# Changes to a minibinder against a DUF2529 family protein

The target was a DUF2529 family protein from Salipaludibacillus.

Target sequence: MKIFHTQLTGLTNRLDEMTEEIEDAARLMAQSVISDGSVYWASDIEMSGVVTQACSAEDRIKDSQPIHNGQIEGFSPMDTLVIASTSMSDPFLLTLIAQAKKDRATVIAISSTPQTESVITDIDFMLPTGIEHGLVPLESGRRIGSPHLLMGLYIYYHLFFAVTDILEEHEED

Starting binder sequence: DDDDDDDEKKRSSSKRRKIKKVIRFAEVQLEEPRERLKELADDGGHDPKKVKRKKKLLILILERLDQVLEDLKPRLDEREDD

This is the structural model for those sequences.
Amino acid sequence: MKIFHTQLTGLTNRLDEMTEEIEDAARLMAQSVISDGSVYWASDIEMSGVVTQACSAEDRIKDSQPIHNGQIEGFSPMDTLVIASTSMSDPFLLTLIAQAKKDRATVIAISSTPQTESVITDIDFMLPTGIEHGLVPLESGRRIGSPHLLMGLYIYYHLFFAVTDILEEHEED
Amino acid sequence: DDDDDDDEKKRSSSKRRKIKKVIRFAEVQLEEPRERLKELADDGGHDPKKVKRKKKLLILILERLDQVLEDLKPRLDEREDD
Repeated sequence: MKIFHTQLTGLTNRLDEMTEEIEDAARLMAQSVISDGSVYWASDIEMSGVVTQACSAEDRIKDSQPIHNGQIEGFSPMDTLVIASTSMSDPFLLTLIAQAKKDRATVIAISSTPQTESVITDIDFMLPTGIEHGLVPLESGRRIGSPHLLMGLYIYYHLFFAVTDILEEHEED
Repeated sequence: DDDDDDDEKKRSSSKRRKIKKVIRFAEVQLEEPRERLKELADDGGHDPKKVKRKKKLLILILERLDQVLEDLKPRLDEREDD
């Protein structure tokens, strides 16, 4: 268990290197909220807990709503789409991303996919979990413990705090 | 006699005030990225690949926020003519 804790701590410490990207993504999310746009959340099955957290929990982001599989509605330029995915290979999620780009909405992705822009040019902010394989080696040499949802929720809370801070600074006017 | 007209003007004024708030919010949010881009250009002594990546991200943010302003400003002009 200490191997998992040490590896996980390494992933969360990397967030200090992502602070500017998270703050910048949060600026555009806050712009959607202020502009009476919507913040749409979609995920693969494994990361669906991020969507539930963002849309339904006590620490939700205002004006957040889920997009369920098979539901594709147009976006406005005031909208933000957040994709939480273990990899950026789900055809439905890729279709949503393309639609959001066509409609000029902001696109944020939380994913284990490395930050190589050559594959996904329609994403404005790629927020990587840092997970490329299991964190814990077994005696067999196989690796297990790929905490995609845990890291997704960790990144979510950084977004949540940043958005909340921005919105509070400007709400009194 | 003027009640319906006053309610319509209040709703129109309220929507116009909201649009102005959104424009001001976007203008405030542009300030830090603009400053960071300026500092990045002046500093010049860092790893060239890191600097290029940071510059690309800052330009993207500025383009998105400017697009919000470009989408909203015509709505103010349109309502001014009403």

All structures and changes in binding described here were computed, and none was measured.

## R to Q at position 64

Changing R to Q at position 64 lowered predicted affinity relative to the starting design, which remained the reference. On the binder's second helix, R64 had rested against target L28 and hydrogen-bonded to the backbone of target R104. Glutamine may have been too short to do both, but the variant could not be placed reliably on the target.

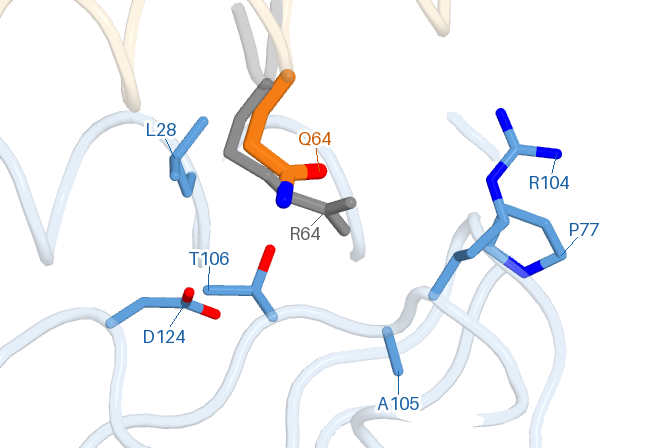
R to Q at position 64 near target L28, R104 and D124, with the old side chain gray, the new one orange and target residues blue. The close-ups each come from a single predicted structure, whose polar contacts are dashed; the text follows the consensus of the predictions, so the two can differ.

## F to Q at position 25, R to V at 36, L to M at 65

These changes together were predicted to be harmful. Binder F25 had touched target A30, Q31, I34, I166 and H170, binder R36 had formed a salt bridge with target D24, and binder L65 had met target L28. Losing an aromatic ring and a charge pair was plausibly costly, though no dependable model of the complex emerged to show it.

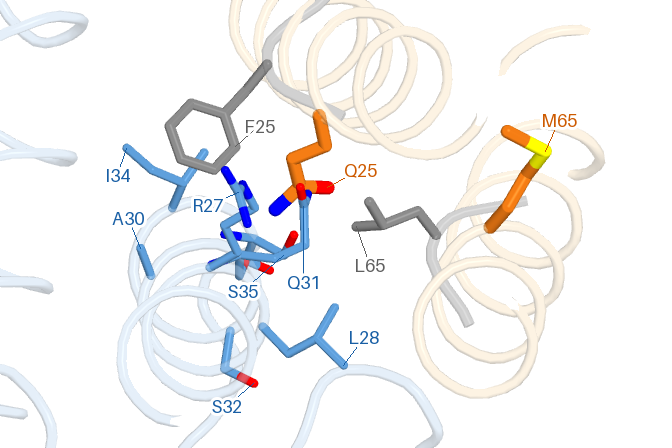
F to Q at position 25 and L to M at 65, overlaid on the earlier design's pose near target L28, A30, Q31 and I34.

## V to A at position 22

Predicted affinity rose sharply with V to A at position 22, and this variant became the reference. Alanine, on the first helix, kept valine's contacts with target I34 and S35. Target Q31 gained backbone hydrogen bonds involving binder A22 and A26, and binder Q29 switched its hydrogen bond from target R27 to Q31. Elsewhere, binder D71 reached target M78 and binder P33 left target R27. The smaller side chain probably let the helix settle closer to the target.

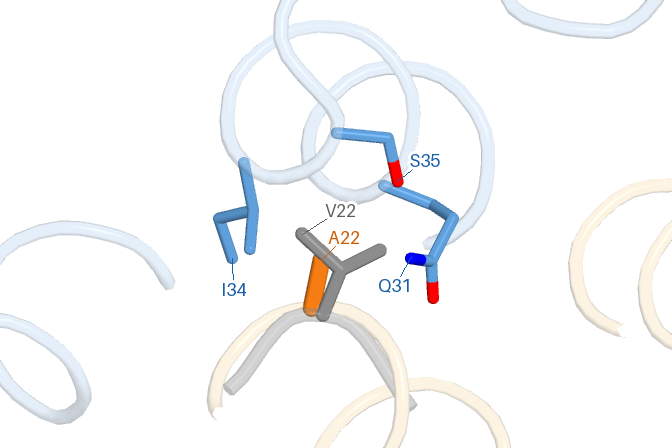
V to A at position 22, beside target Q31, I34 and S35.

## Q to T at position 67

The change from Q to T at position 67 was predicted to stabilize the complex and was carried forward. Both side chains lay against target P77 and R104, so the benefit may have been indirect: farther along the second helix, binder E70 gained a salt bridge with target R104, and binder L72 reached target S35.

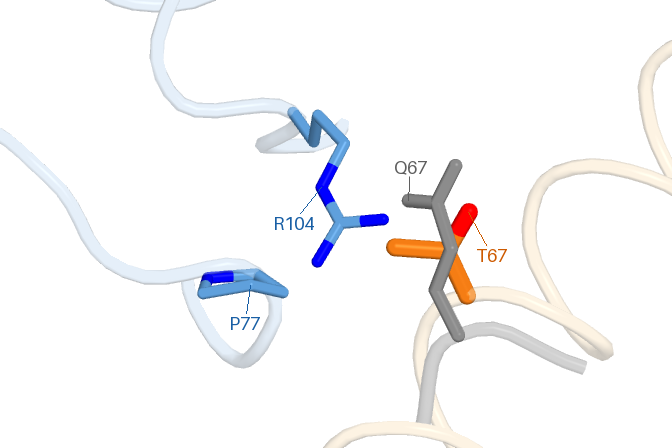
Q to T at position 67, beside target P77 and R104.

## F to H at position 25

Changing F to H at position 25 gave a poorer predicted binder. Histidine kept the contact with target I34 and reached H170, but lost Q31 and I166. The backbone hydrogen bonds linking binder A22 and A26 to target Q31 also disappeared, and new contacts from binder K21 and Q29 did not compensate. This largely nonpolar patch seemed to prefer the larger, more hydrophobic ring.

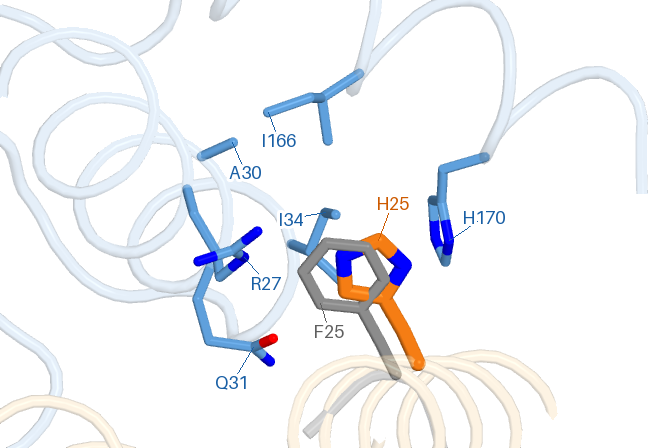
F to H at position 25, among target Q31, I34, I166 and H170.

## V to R at position 28, R to S at 64, R to Q at 75

This combination was predicted to destabilize the complex severely. Binder R28 gained a salt bridge with target D173, while position 75 lost only glancing contacts. Binder S64 still touched target L28 but lacked arginine's hydrogen bonds to the backbone of target R104 and A105. That loss was a likely cause, although it was not tested separately.

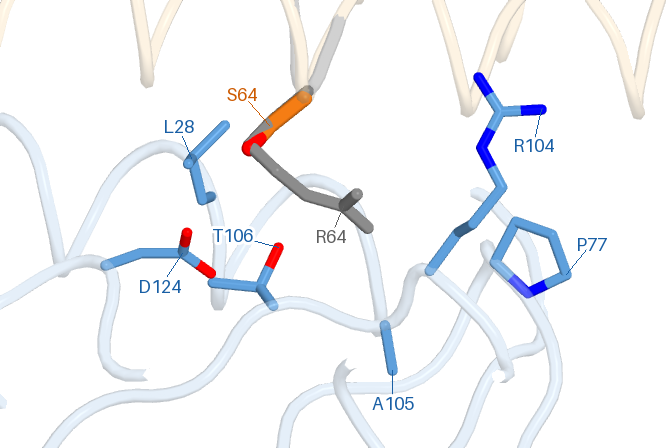
R to S at position 64, near target L28, R104 and A105.

## S to A at position 13, R to E at 36, R to S at 64

Predicted affinity fell steeply with these changes. Binder S13 had made no lasting contact, but R36 had formed salt bridges with target E20 and D24, and binder R64 had bonded to the target's backbone. Glutamate at 36 would be expected to repel those acidic partners. This remained an inference, since the variant's placement was uncertain.

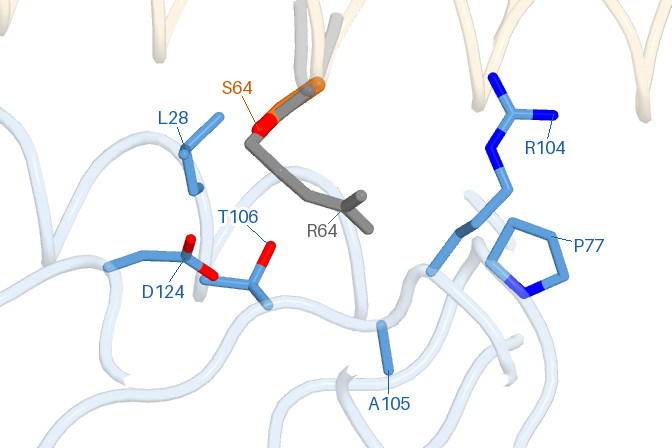
R to S at position 64, with target L28, R104, A105 and D124.

## Q to D at position 29

On this reference, Q to D at position 29 was predicted to be very harmful. Glutamine had leaned on target R27 and hydrogen-bonded to target Q31, whereas aspartate only grazed them. Its shorter reach may have mattered, as may placing a negative charge one helical turn from binder E32.

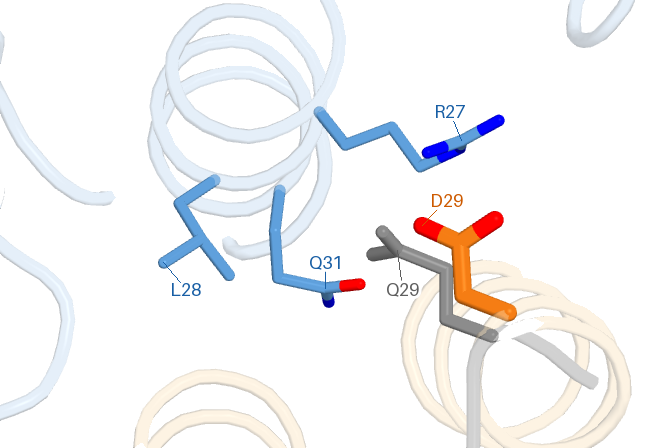
Q to D at position 29, near target R27, L28 and Q31.

## I to R at position 61

The variant with I to R at position 61 was a poorer predicted binder. Isoleucine had contacted target D24 and F125. Arginine formed a salt bridge with D24, but lost F125 and sat near the positive charge of target R27. Binder R36 also lost its own bridge to target D24, suggesting that the new charge pair merely displaced an existing one.

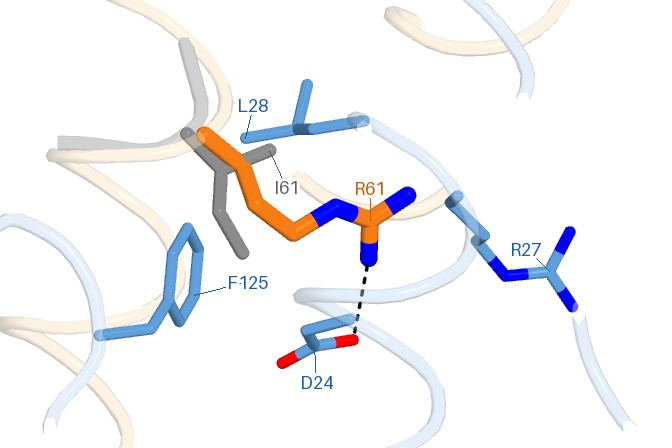
I to R at position 61, among target D24, R27, L28 and F125.

## D to T at position 7

Changing D to T at position 7 was predicted to be harmless but brought no gain, so the reference stayed. Neither residue, early in the first helix, engaged the target steadily. Binder R36 lost its contacts with target E20 at no evident cost.

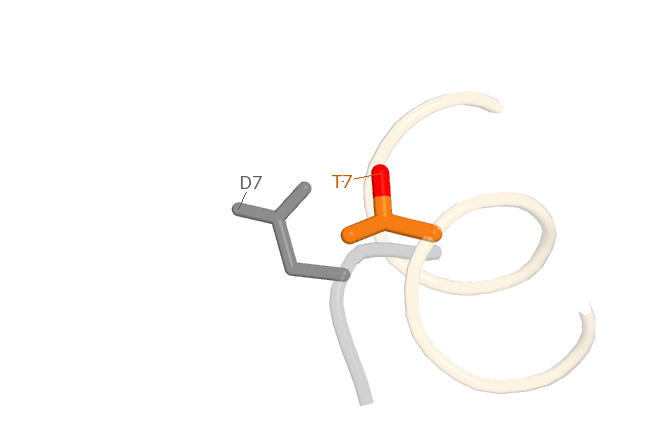
D to T at position 7, with no target residue close enough to draw.

## E to K at position 32, E to Q at 70, L to F at 72

Together these changes produced a much poorer predicted binder. Binder E32 had paired with target R27, and lysine put a like charge beside it instead. Binder Q70 lost the salt bridge to target R104, and binder F72 lost leucine's contacts with target S35 and M78. The bonds from binder Q29 to target Q31 and from binder R36 to target D24 also went. No single change could be blamed.

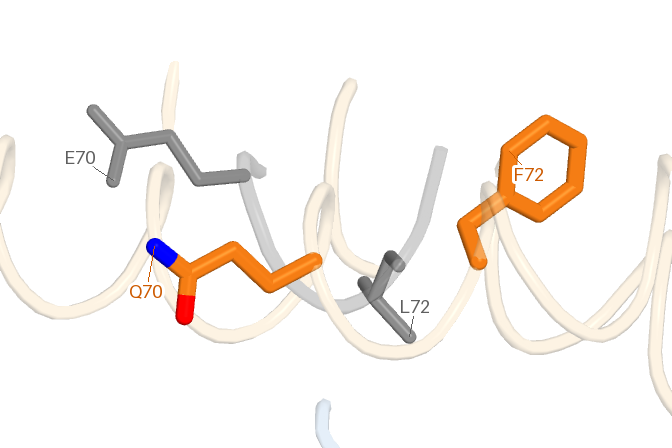
L to F at position 72 and E to Q at 70, with the old binder overlaid on the new pose and no target residue near enough to draw.

## K to Q at position 18, L to F at 60, I to L at 61

This set was predicted to destabilize the complex. Position 18 only brushed target D36 before and after. Binder F60 kept target D124, and binder L61 kept target D24 while gaining L28, but both lost target F125. Because those replacements were still hydrophobic, side-chain shape may have been the issue.

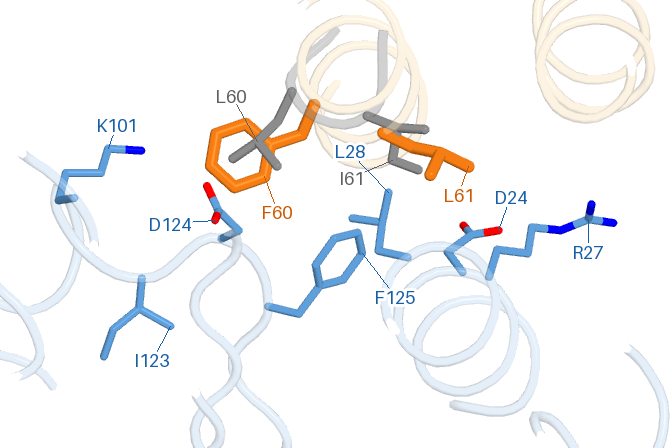
I to L at position 61 and L to F at 60, near target D24, L28, D124 and F125.

## E to S at position 70

Predicted affinity held about level with E to S at position 70, and the change was not kept. Serine gave up the salt bridge with target R104, and binder K54 lost its bridge with target E20. These pairs apparently contributed little, as is common where water competes for charged groups.

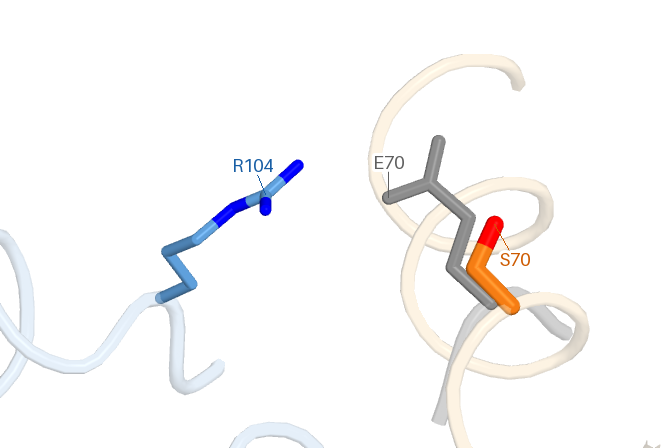
E to S at position 70, beside target R104.

## E to K at position 32, P to A at 33, D to I at 71

These changes were jointly predicted to be helpful, and the variant became the reference. Binder D71 had touched target M78, while isoleucine covered both P77 and M78, a sensible match for those nonpolar loop residues. Binder A33 made no steady contact, but removing proline may have regularized the first helix. Binder K32 gave up the salt bridge with target R27, this time without staying beside it. Binder I61 also lost target F125, and binder R64 its bond to the backbone of target R104. The share of each change in the gain was unresolved.

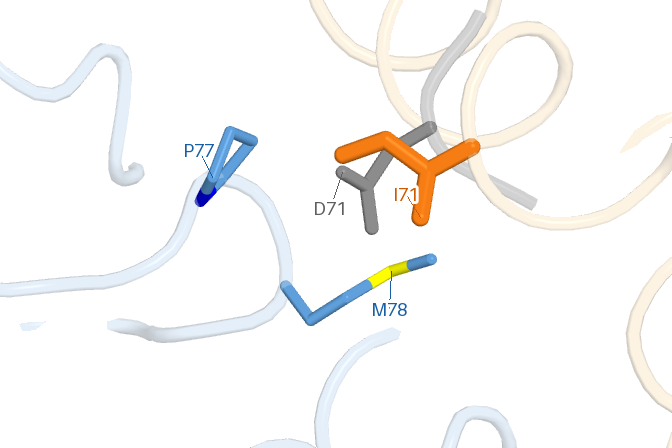
D to I at position 71, beside target P77 and M78.

## L to A at position 57, R to S at 64, D to S at 82

A large fall in predicted affinity followed these changes. Binder L57 had lain against target E21 and F125, whereas alanine scarcely reached the target. Binder S64 retained target L28 but lost the hydrogen bond to the backbone of target A105 and the salt bridge with target D124. Terminal position 82 had no stable contact either way, so the shortened interface side chains were the likelier causes.

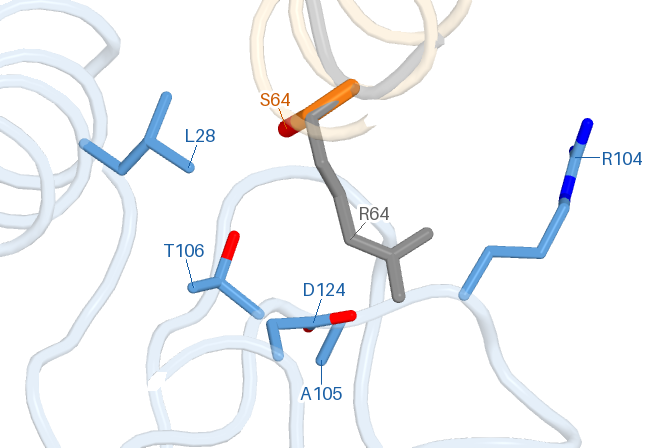
R to S at position 64, near target L28, A105 and D124.

## R to H at position 17, Q to Y at 29, V to F at 68

This variant was about as good a predicted binder as the reference and was not adopted. Binder Y29 kept target R27, added L28 and hydrogen-bonded to D24. Binder F68 added target S32 and S35 to valine's contacts with Q31 and M78, while position 17 stayed out of the interface. The added contacts did not explain the outcome, though losses such as the bridge from binder R64 to target D124 may have offset them.

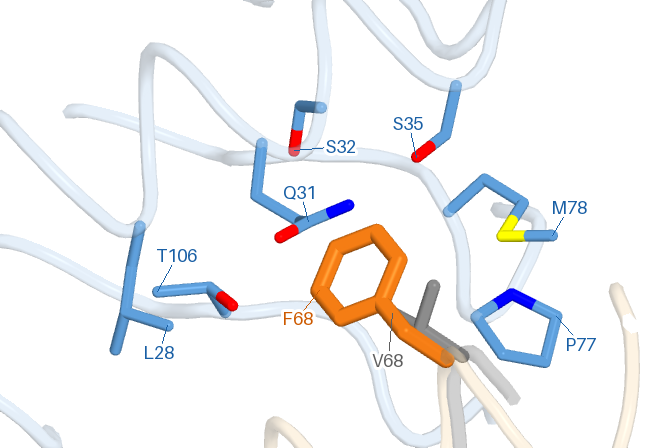
V to F at position 68, among target Q31, S32, S35 and M78.

## Q to D at position 29, with K32, A33 and I71 present

Here Q to D at position 29 was predicted to be harmless, and the reference was unchanged. Aspartate kept the contact with target R27 and added a salt bridge to it. Unlike in the earlier reference, binder Q29 had no hydrogen bond with target Q31 to lose, and nearby position 32 was positive. Either difference could explain why the earlier penalty vanished.

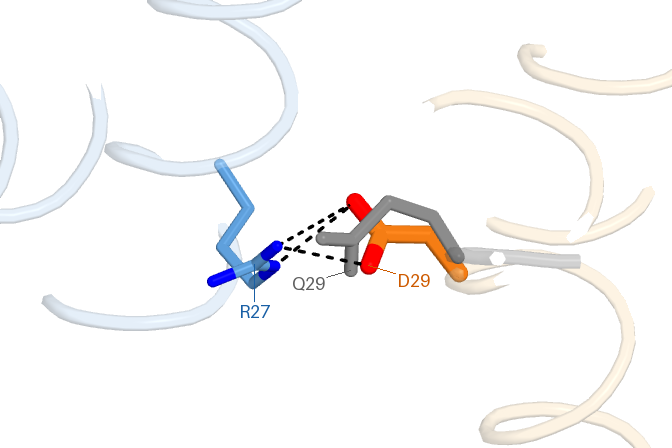
Q to D at position 29, beside target R27.

## The final design and what the predictions favored

The best design carried V to A at position 22, E to K at 32, P to A at 33, Q to T at 67 and D to I at 71. It was a far better predicted binder than the start, with a confidently modelled interface.

Final binder sequence: DDDDDDDEKKRSSSKRRKIKKAIRFAEVQLEKARERLKELADDGGHDPKKVKRKKKLLILILERLDTVLEILKPRLDEREDD

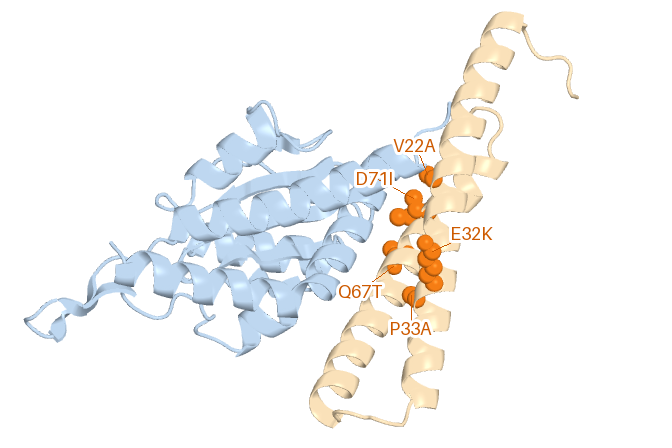
The final complex, with the target pale blue, the binder pale orange and side chains that differ from the start as orange spheres.

On the first helix, the predictions favored a small residue at 22 against target I34 and S35, the only large gain traced to one change. They preferred phenylalanine to histidine at 25, facing target I34 and I166. Arginine at 36 complemented target E20 and D24, although it was changed only in combinations.

On the second helix, they favored arginine at 64, long enough to cross target L28 and reach A105 and D124. Every variant lacking it fared worse. Threonine was preferred to glutamine at 67, and isoleucine to arginine at 61. Combined changes gave weaker support for leucines at 57 and 60 against target F125, and for aliphatic residues at 71 and 72 around target M78.

The predictions argued against shortening binder R64, making position 25 polar, or trading hydrophobic contact at 61 for a competing charge. The salt bridge at 70 appeared dispensable, added aromatic bulk at 29 and 68 brought no net gain, and aspartate at 29 was tolerated only in the design carrying K32, A33 and I71.